Mutations in an antibody Fv directed at a BrnT family toxin

The target is a BrnT family toxin from Pseudomonadota, possibly a single domain of it. Its binding site comprises a helix near the C-terminus, the tail that follows, and neighbouring strands and loops. All structures and binding effects described here are computed rather than measured.

Target sequence: MELEYDHDKDVRNLAKHGVSLAEASRLESDTLLAWEDRRKHYGEPRMAGLALMNDRLYSVVHVERGARRRIISLRKANRREVNRYASEN

Starting Fv: VH: EVQLVQSGAEVKKPGESLKISCKGSGYRFSYLIVGWVRQMPGKGLEWMGMILLVESFIRYSPSFQGQVTISADKSITTAYLQWSSLKASDTAMYYCARKRYLRGHLVLDPWGQGTLVTVSS VL: DIVMTQTPLSSPVTLGQPASISCRSSQSLVKSGGSNRLSWLQQRPGQPPRLLIYKVSERFSGVPDRFSGSGAGTDFTLKISRVEAEDVGVYYCMQSLQLPLTFGGGTKVEIK

Here is the predicted structure of the unmutated complex.
């Protein structure tokens, strides 16, 4: 899976969350829990997900484009998201 | 590669306490989710509950709520299943299994080798 | 709780012949997005269960292609196209749509 991201979004994500979108390449893909993000209409489907990186759970928003994954946002998971990850089926 | 290694077989009398363990080994990770499954002699599989080790987030099956205690020691990547007072009906094989996502689908993989608990007078 | 019902209880087969195991759930296992949350486990004699098939029909790593899964909604089938001696054991379906996870009662495959 090849990752890509918009540079301006990376700057904003780093400023807001302290995490570069480039770090998404370090997400452990076999740990990913993902679903379609239907909170807003986005023009193309956005996927929201939770996955491990190092010893921490992260929240990621992305768009799938064939063999490429475009990263929209990346941040540490909050407690509600950790609970979802443990209990979601 | 994650492996789950369980504590050894136990022979106990009714009324005794017991704590059995399931230790994760392999790659380092903070968010191991361990499920416990009971198999009574000659019977099928029953989900007992689970724990997310790093957060000590626990969910019991309704049938087992109040019957056992699930806990963990994240510093040694170990989950526990505990009885305060064993009954003869607790005689069973107890498995731990890793609850994880595989391409977005929940699976139980890997499984521990099992811990046989025999409770008899 | 979702009740999982397996048939047959026992499936004695001649080596090299097919086996077919049925699993029925008390409610649809379809999750939003259309996929069915059903897995199959194999428990060989004296061993822990192991993952065989997930997502109805996806073979887990190392599972021979003589194992195939099919079905949707509430009705699912595991087939072994040609039973081998190593296939002896008990097979369980498992729903993973909701907690508690629930299992079928098991089907014992044995050589006659």
């Amino acid at each position: 899976m090849e990752l890509e991201y918009d540079h301006d979004k990376d700057v904003r994500n780093l400023a807001k969350h302290g995490v570069s979108l480039a770090e998404a390449s370090r997400l452990e893909s076999d740990t990913l829990l993902a679903w379609e993000d239907r909170r807003k209409h986005y023009g193309e489907p956005r996927m929201a997900g939770l996955a491990l990186m190092n010893d921490r759970l992260y929240s990621v928003v992305h768009v799938e484009r064939g063999a490429r994954r475009r990263i929209i946002s990346l941040r540490k998971a909050n407690r509600r998201e950790v609970n979802r990850y443990a209990s979601e089926n | 590669e994650v492996q789950l290694v369980q504590s050894g077989a136990e022979v106990k009398k009714p009324g005794e306490s017991l704590k059995i363990s399931c230790k994760g080994s392999g790659y380092r990770f903070s968010y191991l989710i361990v499920g416990w499954v009971r198999q009574m002699p000659g019977k099928g599989l029953e989900w007992m509950g689970m724990i997310l080790l790093v957060e000590s987030f626990i969910r019991y099956s309704p049938s087992f709520q109040g019957q056992v205690t699930i806990s963990a020691d994240k510093s040694i990547t170990t989950a526990y299943l505990q009885w305060s007072s064993l009954k003869a009906s607790d005689t069973a094989m107890y498995y731990c299994a890793r609850k994880r996502y595989l391409r977005g689908h929940l699976v139980l993989d890997p499984w521990g080798q099992g811990t046989l608990v025999t409770v008899s007078s | 709780d979702i009740v999982m019902t397996q048939t047959p209880l026992s499936s004695p087969v001649t080596l090299g012949q097919p086996a077919s195991i049925s699993c029925r759930s008390s409610q649809s296992l379809v999750k939003s997005g259309g996929s069915n949350r059903l897995s199959w486990l194999q428990q060989r004699p004296g061993q822990p269960p192991r993952l065989l098939i997930y997502k109805v029909s996806e073979r887990f790593s190392g599972v021979p292609d003589r194992f195939s899964g099919s079905g949707a909604g509430t009705d699912f089938t595991l087939k072994i196209s040609r039973v081998e001696a190593e296939d002896v054991g008990v097979y369980y379906c498992m729903q993973s749509l909701q907690l508690p996870l629930t299992f079928g009662g098991g089907t014992k495959v044995e050589i006659k």

Residues are numbered sequentially along each chain, not by an antibody scheme. In the starting complex, heavy-chain I33, M50, L52 and F57 gather around target A86 on the helix, while heavy-chain Y31 lies against target L52, D55, R56 and L57. Heavy-chain Y101 and L106 and light-chain K31 engage the target's tail, E88 and N89. Each variant is made from, and compared with, the parent sequence, meaning the best design up to that point.

(1) The heavy-chain L32A and K99H variant is predicted to bind the target far worse. In the parent, K99 in CDR-H3 hydrogen-bonds to the backbone of target A86, whereas L32 in CDR-H1 makes no lasting contact. The variant cannot be placed reliably on the target. Histidine may be too short for that bond, or alanine may leave its loop poorly supported, but the effects cannot be separated.

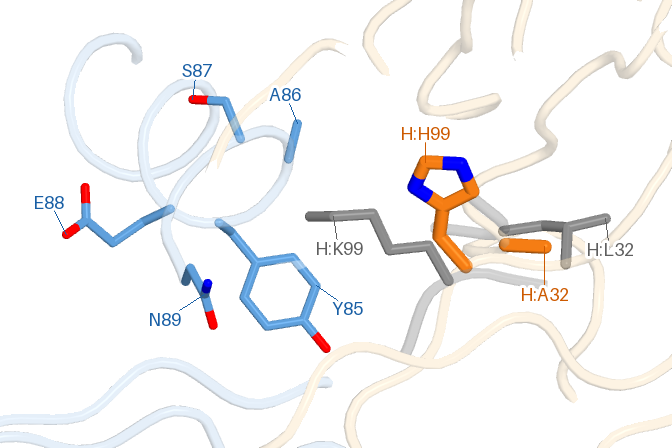
Heavy-chain K99H and L32A with target Y85 to N89, showing old side chains in gray, new ones in orange and target residues in blue. Here and below, any dashes link polar atoms that lie close in one sampled model; only those that persist from model to model count as bonds in the text.

(2) With heavy-chain Y31V and light-chain S96T present, the Fv's hold on the target is expected to stay about the same. Valine keeps the tyrosine's contact with target L52 but gives up D55, R56 and L57, while light-chain position 96 grazes target N89 either way. Heavy-chain S30 loses its hydrogen bond to target D55, and light-chain R37 gains one to the target N89 backbone, which may compensate.

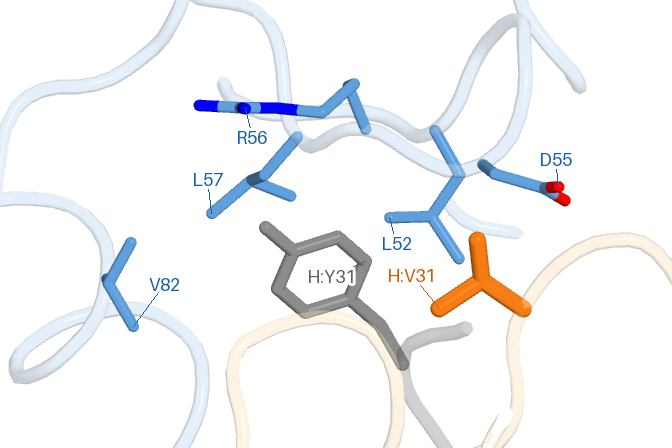
Heavy-chain Y31V with target L52, D55, R56, L57 and V82.

(3) If heavy-chain F57P and Y101D are introduced, the prediction for binding is severe impairment. F57 in CDR-H2 originally covers target N83, A86 and S87, and Y101 in CDR-H3 rests on target L33, Y85 and E88. No dependable arrangement emerges for the variant. Removing both rings plausibly strips away much of the packing, and aspartate may also repel target E88, though neither mutation is tested alone.

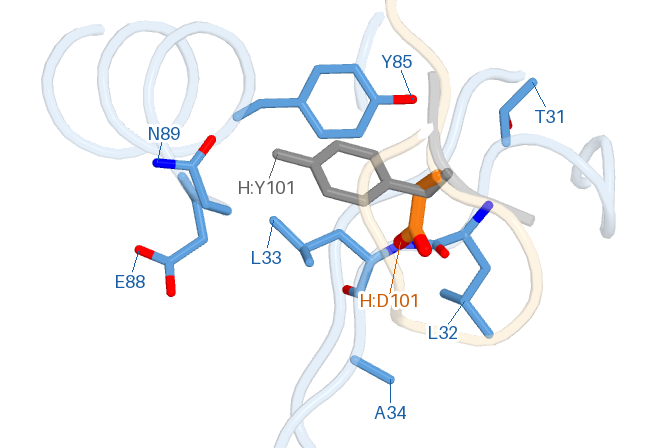
Heavy-chain Y101D, laid onto the earlier design's pose, with target L33, Y85, E88 and N89.

(4) Carrying heavy-chain M50Y, the modelled complex appears about as stable as that of the parent sequence. Tyrosine keeps the methionine's contact with target A86 and adds a hydrogen bond to its backbone. That gain may be offset, since heavy-chain S30 loses its bond to target D55 and heavy-chain E55 no longer rests on target V82.

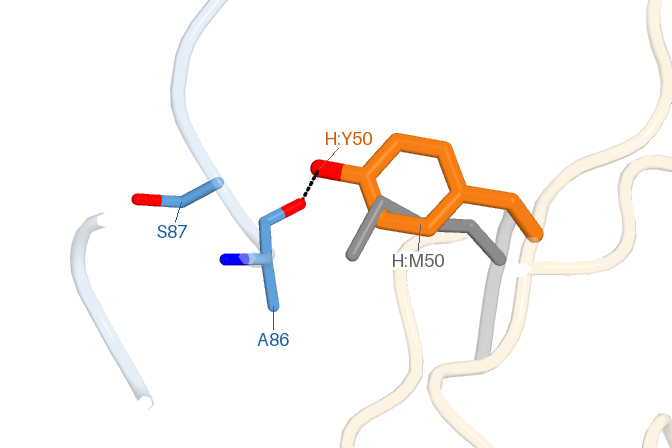
Heavy-chain M50Y with target A86 and S87.

(5) The heavy-chain I33V variant is predicted to bind about as well as the parent. Isoleucine in CDR-H1 touches target Y85 and A86, whereas valine, one carbon smaller, reaches only A86. The heavy-chain S30 and E55 contacts lost in variant 4 disappear here too, apparently at little cost.

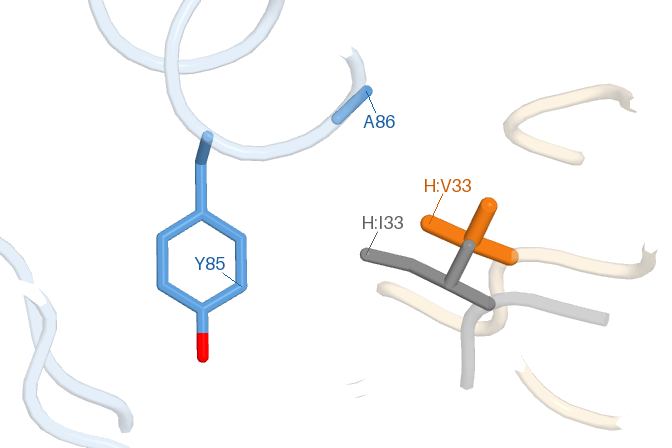
Heavy-chain I33V with target Y85 and A86.

(6) With light-chain S32T present, the computed grip on the target is essentially unchanged. Neither serine nor threonine makes a persistent target contact from this CDR-L1 position, so the added methyl group probably has nothing to engage. The starting design remains the parent sequence.

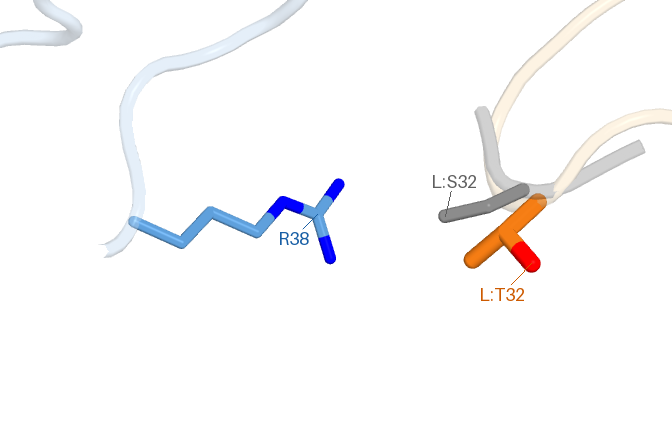
Light-chain S32T with target R38.

(7) If light-chain S96R and Q98R are introduced, the prediction for binding is improvement. Both CDR-L3 positions only brush target N89 before and after, and light-chain K31 loses its hydrogen bond to that residue's backbone, so direct contacts do not explain the gain. Added positive charge may suit the acidic tail around target E88. Both mutations are carried into the new parent sequence.

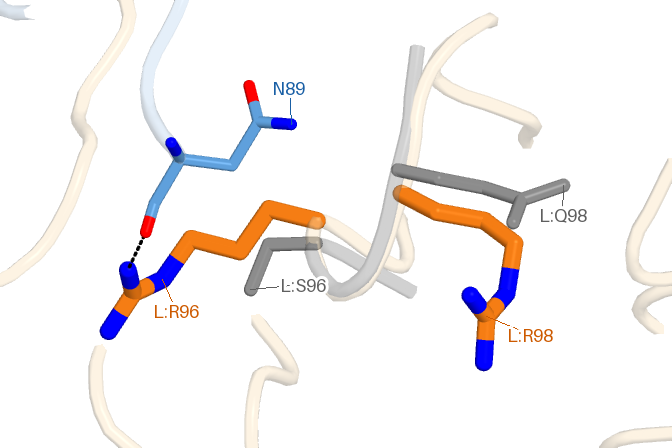
Light-chain S96R and Q98R with target N89.

(8) Carrying heavy-chain Y31M, the modelled complex appears about as stable as the parent's. Tyrosine here contacts target L52, D55, R56, L57 and V82. Methionine keeps L52, L57 and V82 and adds Y85, suggesting that a flexible nonpolar side chain serves this hydrophobic patch as well as a ring does. The mutation is not retained.

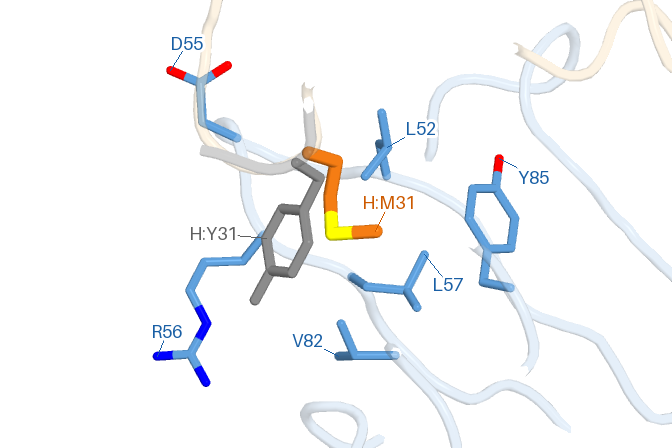
Heavy-chain Y31M with target L52, D55, R56, L57, V82 and Y85.

(9) The heavy-chain Y31E variant is predicted to bind the target far worse. The tyrosine's contacts with the same patch give way to a complex with no well-defined geometry. Because valine and methionine are tolerated, the negative charge is a likelier cause than the missing ring. A carboxylate would be poorly accommodated among the target's leucines and beside its D55.

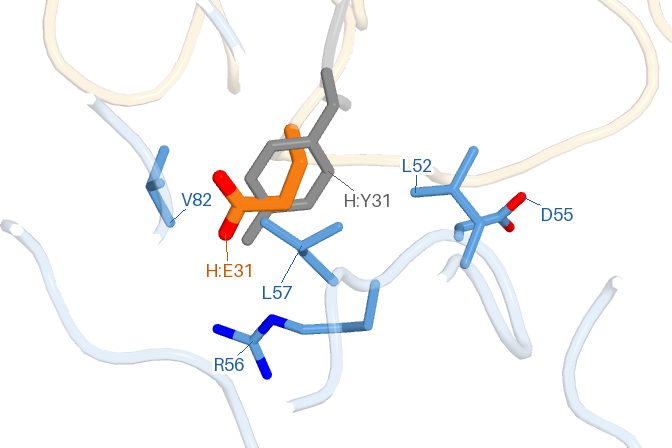
Heavy-chain Y31E with target L52, D55, R56, L57 and V82.

(10) With heavy-chain Y101F present, the Fv is expected to hold the target about as firmly as before. Phenylalanine still lies against target Y85 and E88, but loses the hydrogen bonds to their backbones and the contact with target L33. The ring may therefore matter more than the hydroxyl, although shifts elsewhere, including a new salt bridge from heavy-chain E55 to target R56, could mask a cost. The parent keeps tyrosine.

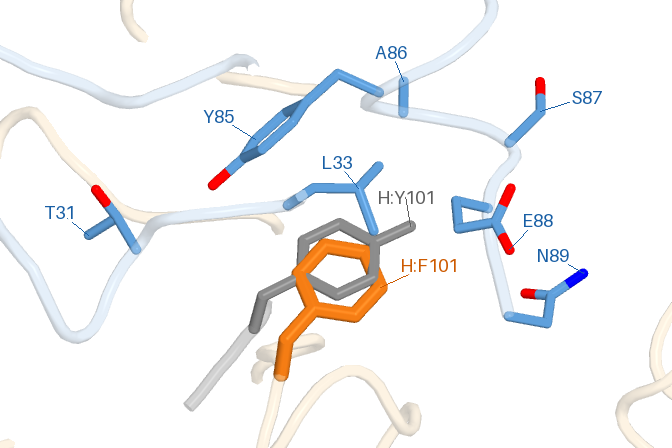
Heavy-chain Y101F with target T31, L33 and Y85 to N89.

(11) If heavy-chain R28Y and L106Y are introduced, the prediction for binding is impairment. Position 28 only skims target D55 with either side chain. In CDR-H3, Y106 keeps the leucine's contact with target N89, adds E88 and hydrogen-bonds to the Y85 backbone. However, heavy-chain Y101 loses its own bond to that backbone, heavy-chain M50 leaves target A86, and heavy-chain S30 loses a bond to target D55. The bulkier residue at 106 may displace its neighbours, but its share is not isolated.

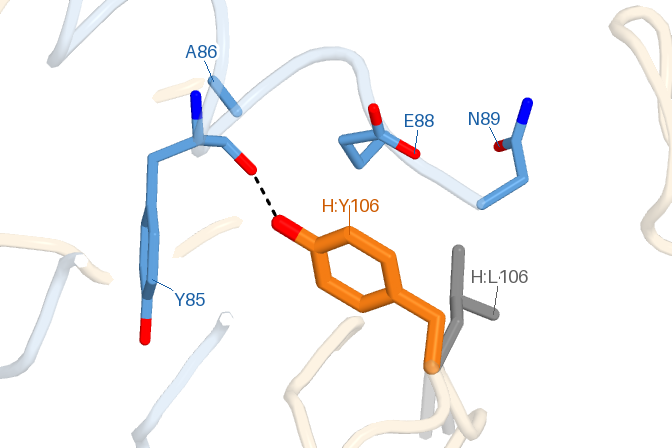
Heavy-chain L106Y with target Y85, A86, E88 and N89.

(12) Carrying heavy-chain I33Q, the modelled complex appears more stable than the parent's. Isoleucine in this parent touches target A86, whereas glutamine lies against Y85. Nearby, heavy-chain Y31 trades target R56 for E28 and gains hydrogen bonds to the target N54 and D55 backbones, while heavy-chain S30 largely releases D55. Glutamine shows no hydrogen bond of its own to the target, so its longer, polar side chain may help by repositioning CDR-H1. I33Q joins the parent sequence.

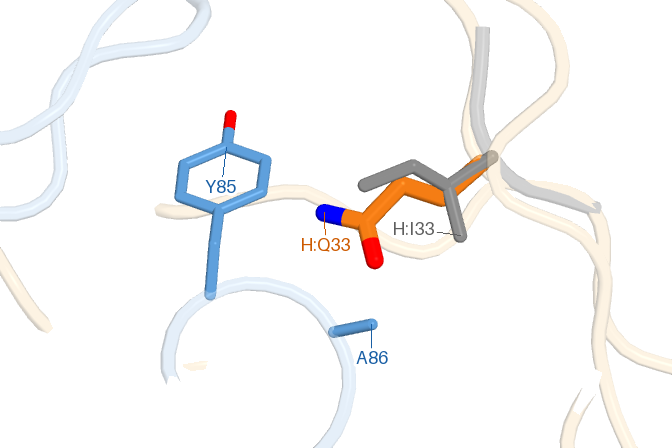
Heavy-chain I33Q, the old binder laid onto the new pose, with target Y85 and A86.

(13) The heavy-chain S30Y and light-chain L99T variant is predicted to bind the target worse. The new tyrosine settles against target D55, which serine scarcely reaches, but heavy-chain Y31 loses both its packing and its backbone hydrogen bond there. In CDR-L3, threonine gives up the leucine's contact with target S87 and only grazes N89. Competition between adjacent tyrosines, reduced packing on the helix, or both could account for the decline.

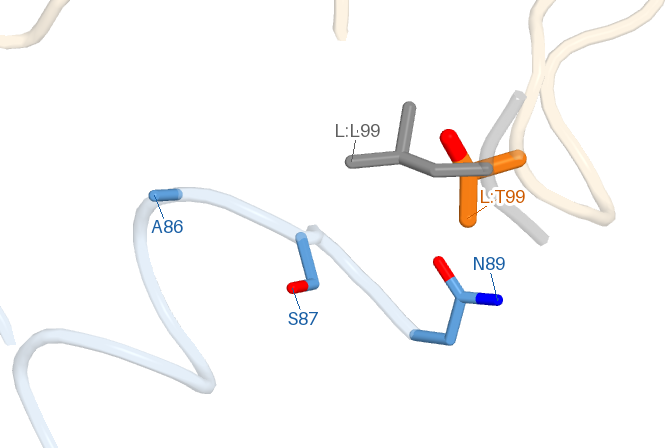
Light-chain L99T with target A86, S87 and N89.

(14) With heavy-chain Y27L and Y31M present, the Fv's hold is expected to loosen. Leucine loses the faint contacts of Y27 with target E28, D30 and T31. Methionine touches target E28 and T31, but lacks the packing of Y31 on target L52, M53 and D55 and its backbone hydrogen bonds. New interactions, including a salt bridge from heavy-chain R98 to target D30, seem not to compensate. Since Y31M is neutral in variant 8, the cost may come from Y27L or from the altered surroundings of position 31 after I33Q.

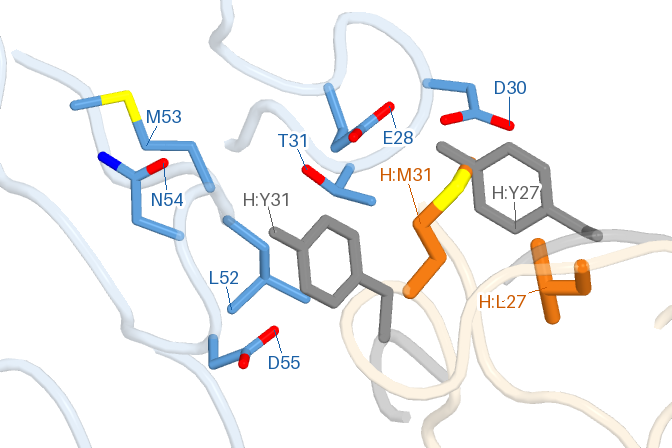
Heavy-chain Y31M and Y27L with target E28, D30, T31 and L52 to D55.

(15) If heavy-chain Y31K and L32F are introduced, the prediction for binding is a large improvement. Lysine leaves the tyrosine's contacts along target L52 to D55, lies against target E28 and T31, and forms salt bridges with E28 and D30. Phenylalanine lightly touches target D30 and T31, where leucine makes no stable contact. Charge pairing with this acidic loop is a plausible explanation, consistent with the poor result for glutamate, but the ring may also support CDR-H1 and neither mutation is tested alone. Both enter the parent sequence.

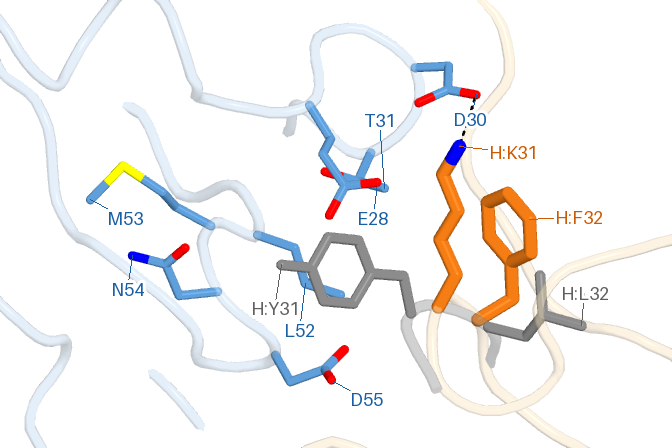
Heavy-chain Y31K and L32F with target E28, D30, T31 and L52 to D55.

(16) Carrying heavy-chain L106N, the modelled complex appears less stable than the parent's. Asparagine preserves the leucine's packing and main-chain hydrogen bond with target N89, and both it and heavy-chain K99 gain bonds to the tail. Meanwhile, heavy-chain Y101 loses its contact with target L33 and its bond to the Y85 backbone, and heavy-chain K31 loses packing against target E28. As in variant 11, extra polar contacts accompany a poorer result, suggesting that leucine helps keep neighbouring side chains seated.

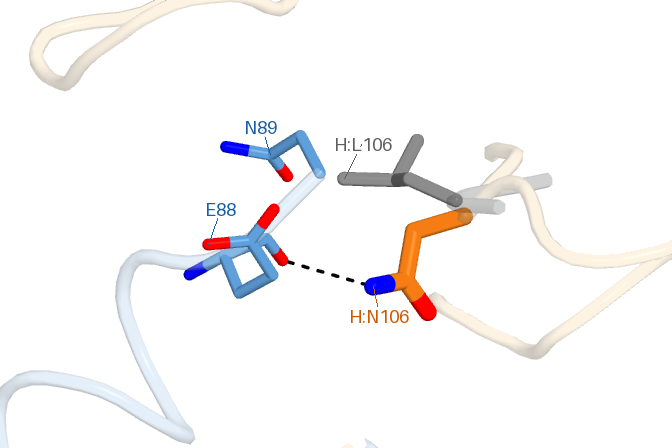
Heavy-chain L106N with target E88 and N89.

(17) The heavy-chain F32V and H105S variant is predicted to bind the target far worse. Valine loses the ring's glancing contacts with target D30 and T31, and position 105 has no lasting contact in either form. Heavy-chain K31 also loses its salt bridge to target D30 and its packing on T31. A large residue at 32 may help orient the lysine, although an effect of H105S on CDR-H3 cannot be excluded.

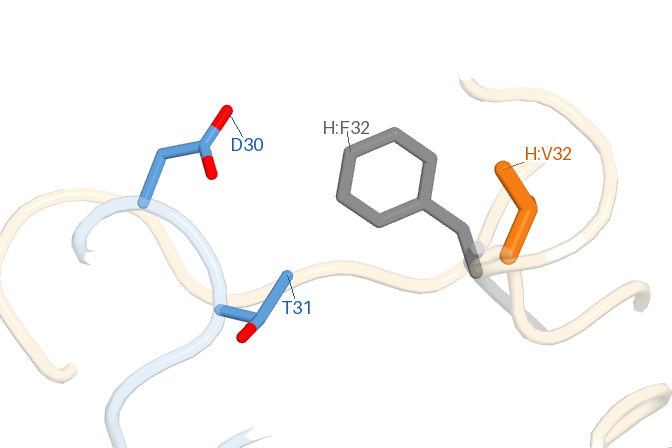
Heavy-chain F32V with target D30 and T31.

The best design overall is variant 15, which carries heavy-chain Y31K, L32F and I33Q with light-chain S96R and Q98R. It is predicted to bind far better than the starting design, and its interface is modelled with confidence.

Final Fv: VH: EVQLVQSGAEVKKPGESLKISCKGSGYRFSKFQVGWVRQMPGKGLEWMGMILLVESFIRYSPSFQGQVTISADKSITTAYLQWSSLKASDTAMYYCARKRYLRGHLVLDPWGQGTLVTVSS VL: DIVMTQTPLSSPVTLGQPASISCRSSQSLVKSGGSNRLSWLQQRPGQPPRLLIYKVSERFSGVPDRFSGSGAGTDFTLKISRVEAEDVGVYYCMQRLRLPLTFGGGTKVEIK

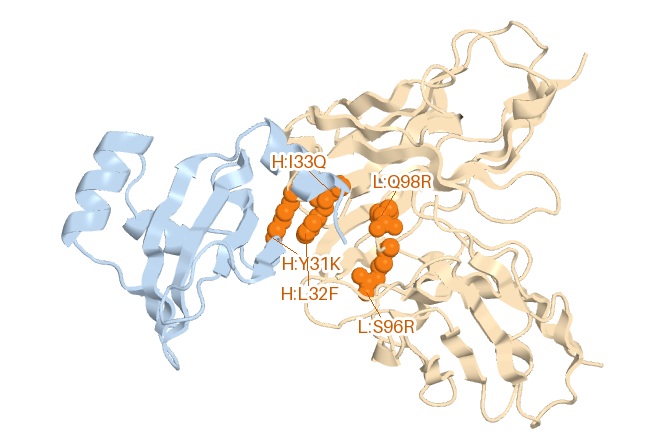
The whole final complex, with the target in pale blue, the binder in pale orange and side chains that differ from the start as orange spheres.

Against this target, the predictions favor nonpolar packing on the helix, flanked by positive charge facing the acidic loops and tail. In CDR-H1, they favor lysine at heavy-chain 31 to pair with target E28 and D30, together with a bulky phenylalanine at 32 and glutamine at 33. In that setting, heavy-chain R28 also forms salt bridges with target E28 and D55. At the tail, light-chain K31 pairs with target E88, and arginines at light-chain 96 and 98 are favored as a pair.

Between these regions, heavy-chain M50, L52 and F57 cover the helix, and heavy-chain K99 bonds to the target A86 backbone. The models favor an aromatic ring at heavy-chain 101, with or without its hydroxyl, and leucine at heavy-chain 106 against target N89.

The predictions argue most directly against glutamate at heavy-chain 31 and asparagine at 106. Paired mutations also caution against shrinking heavy-chain 32 or removing the rings at heavy-chain 57 and 101. An added hydrogen bond is not by itself a sign of better predicted binding, particularly when neighbouring contacts are lost along with it.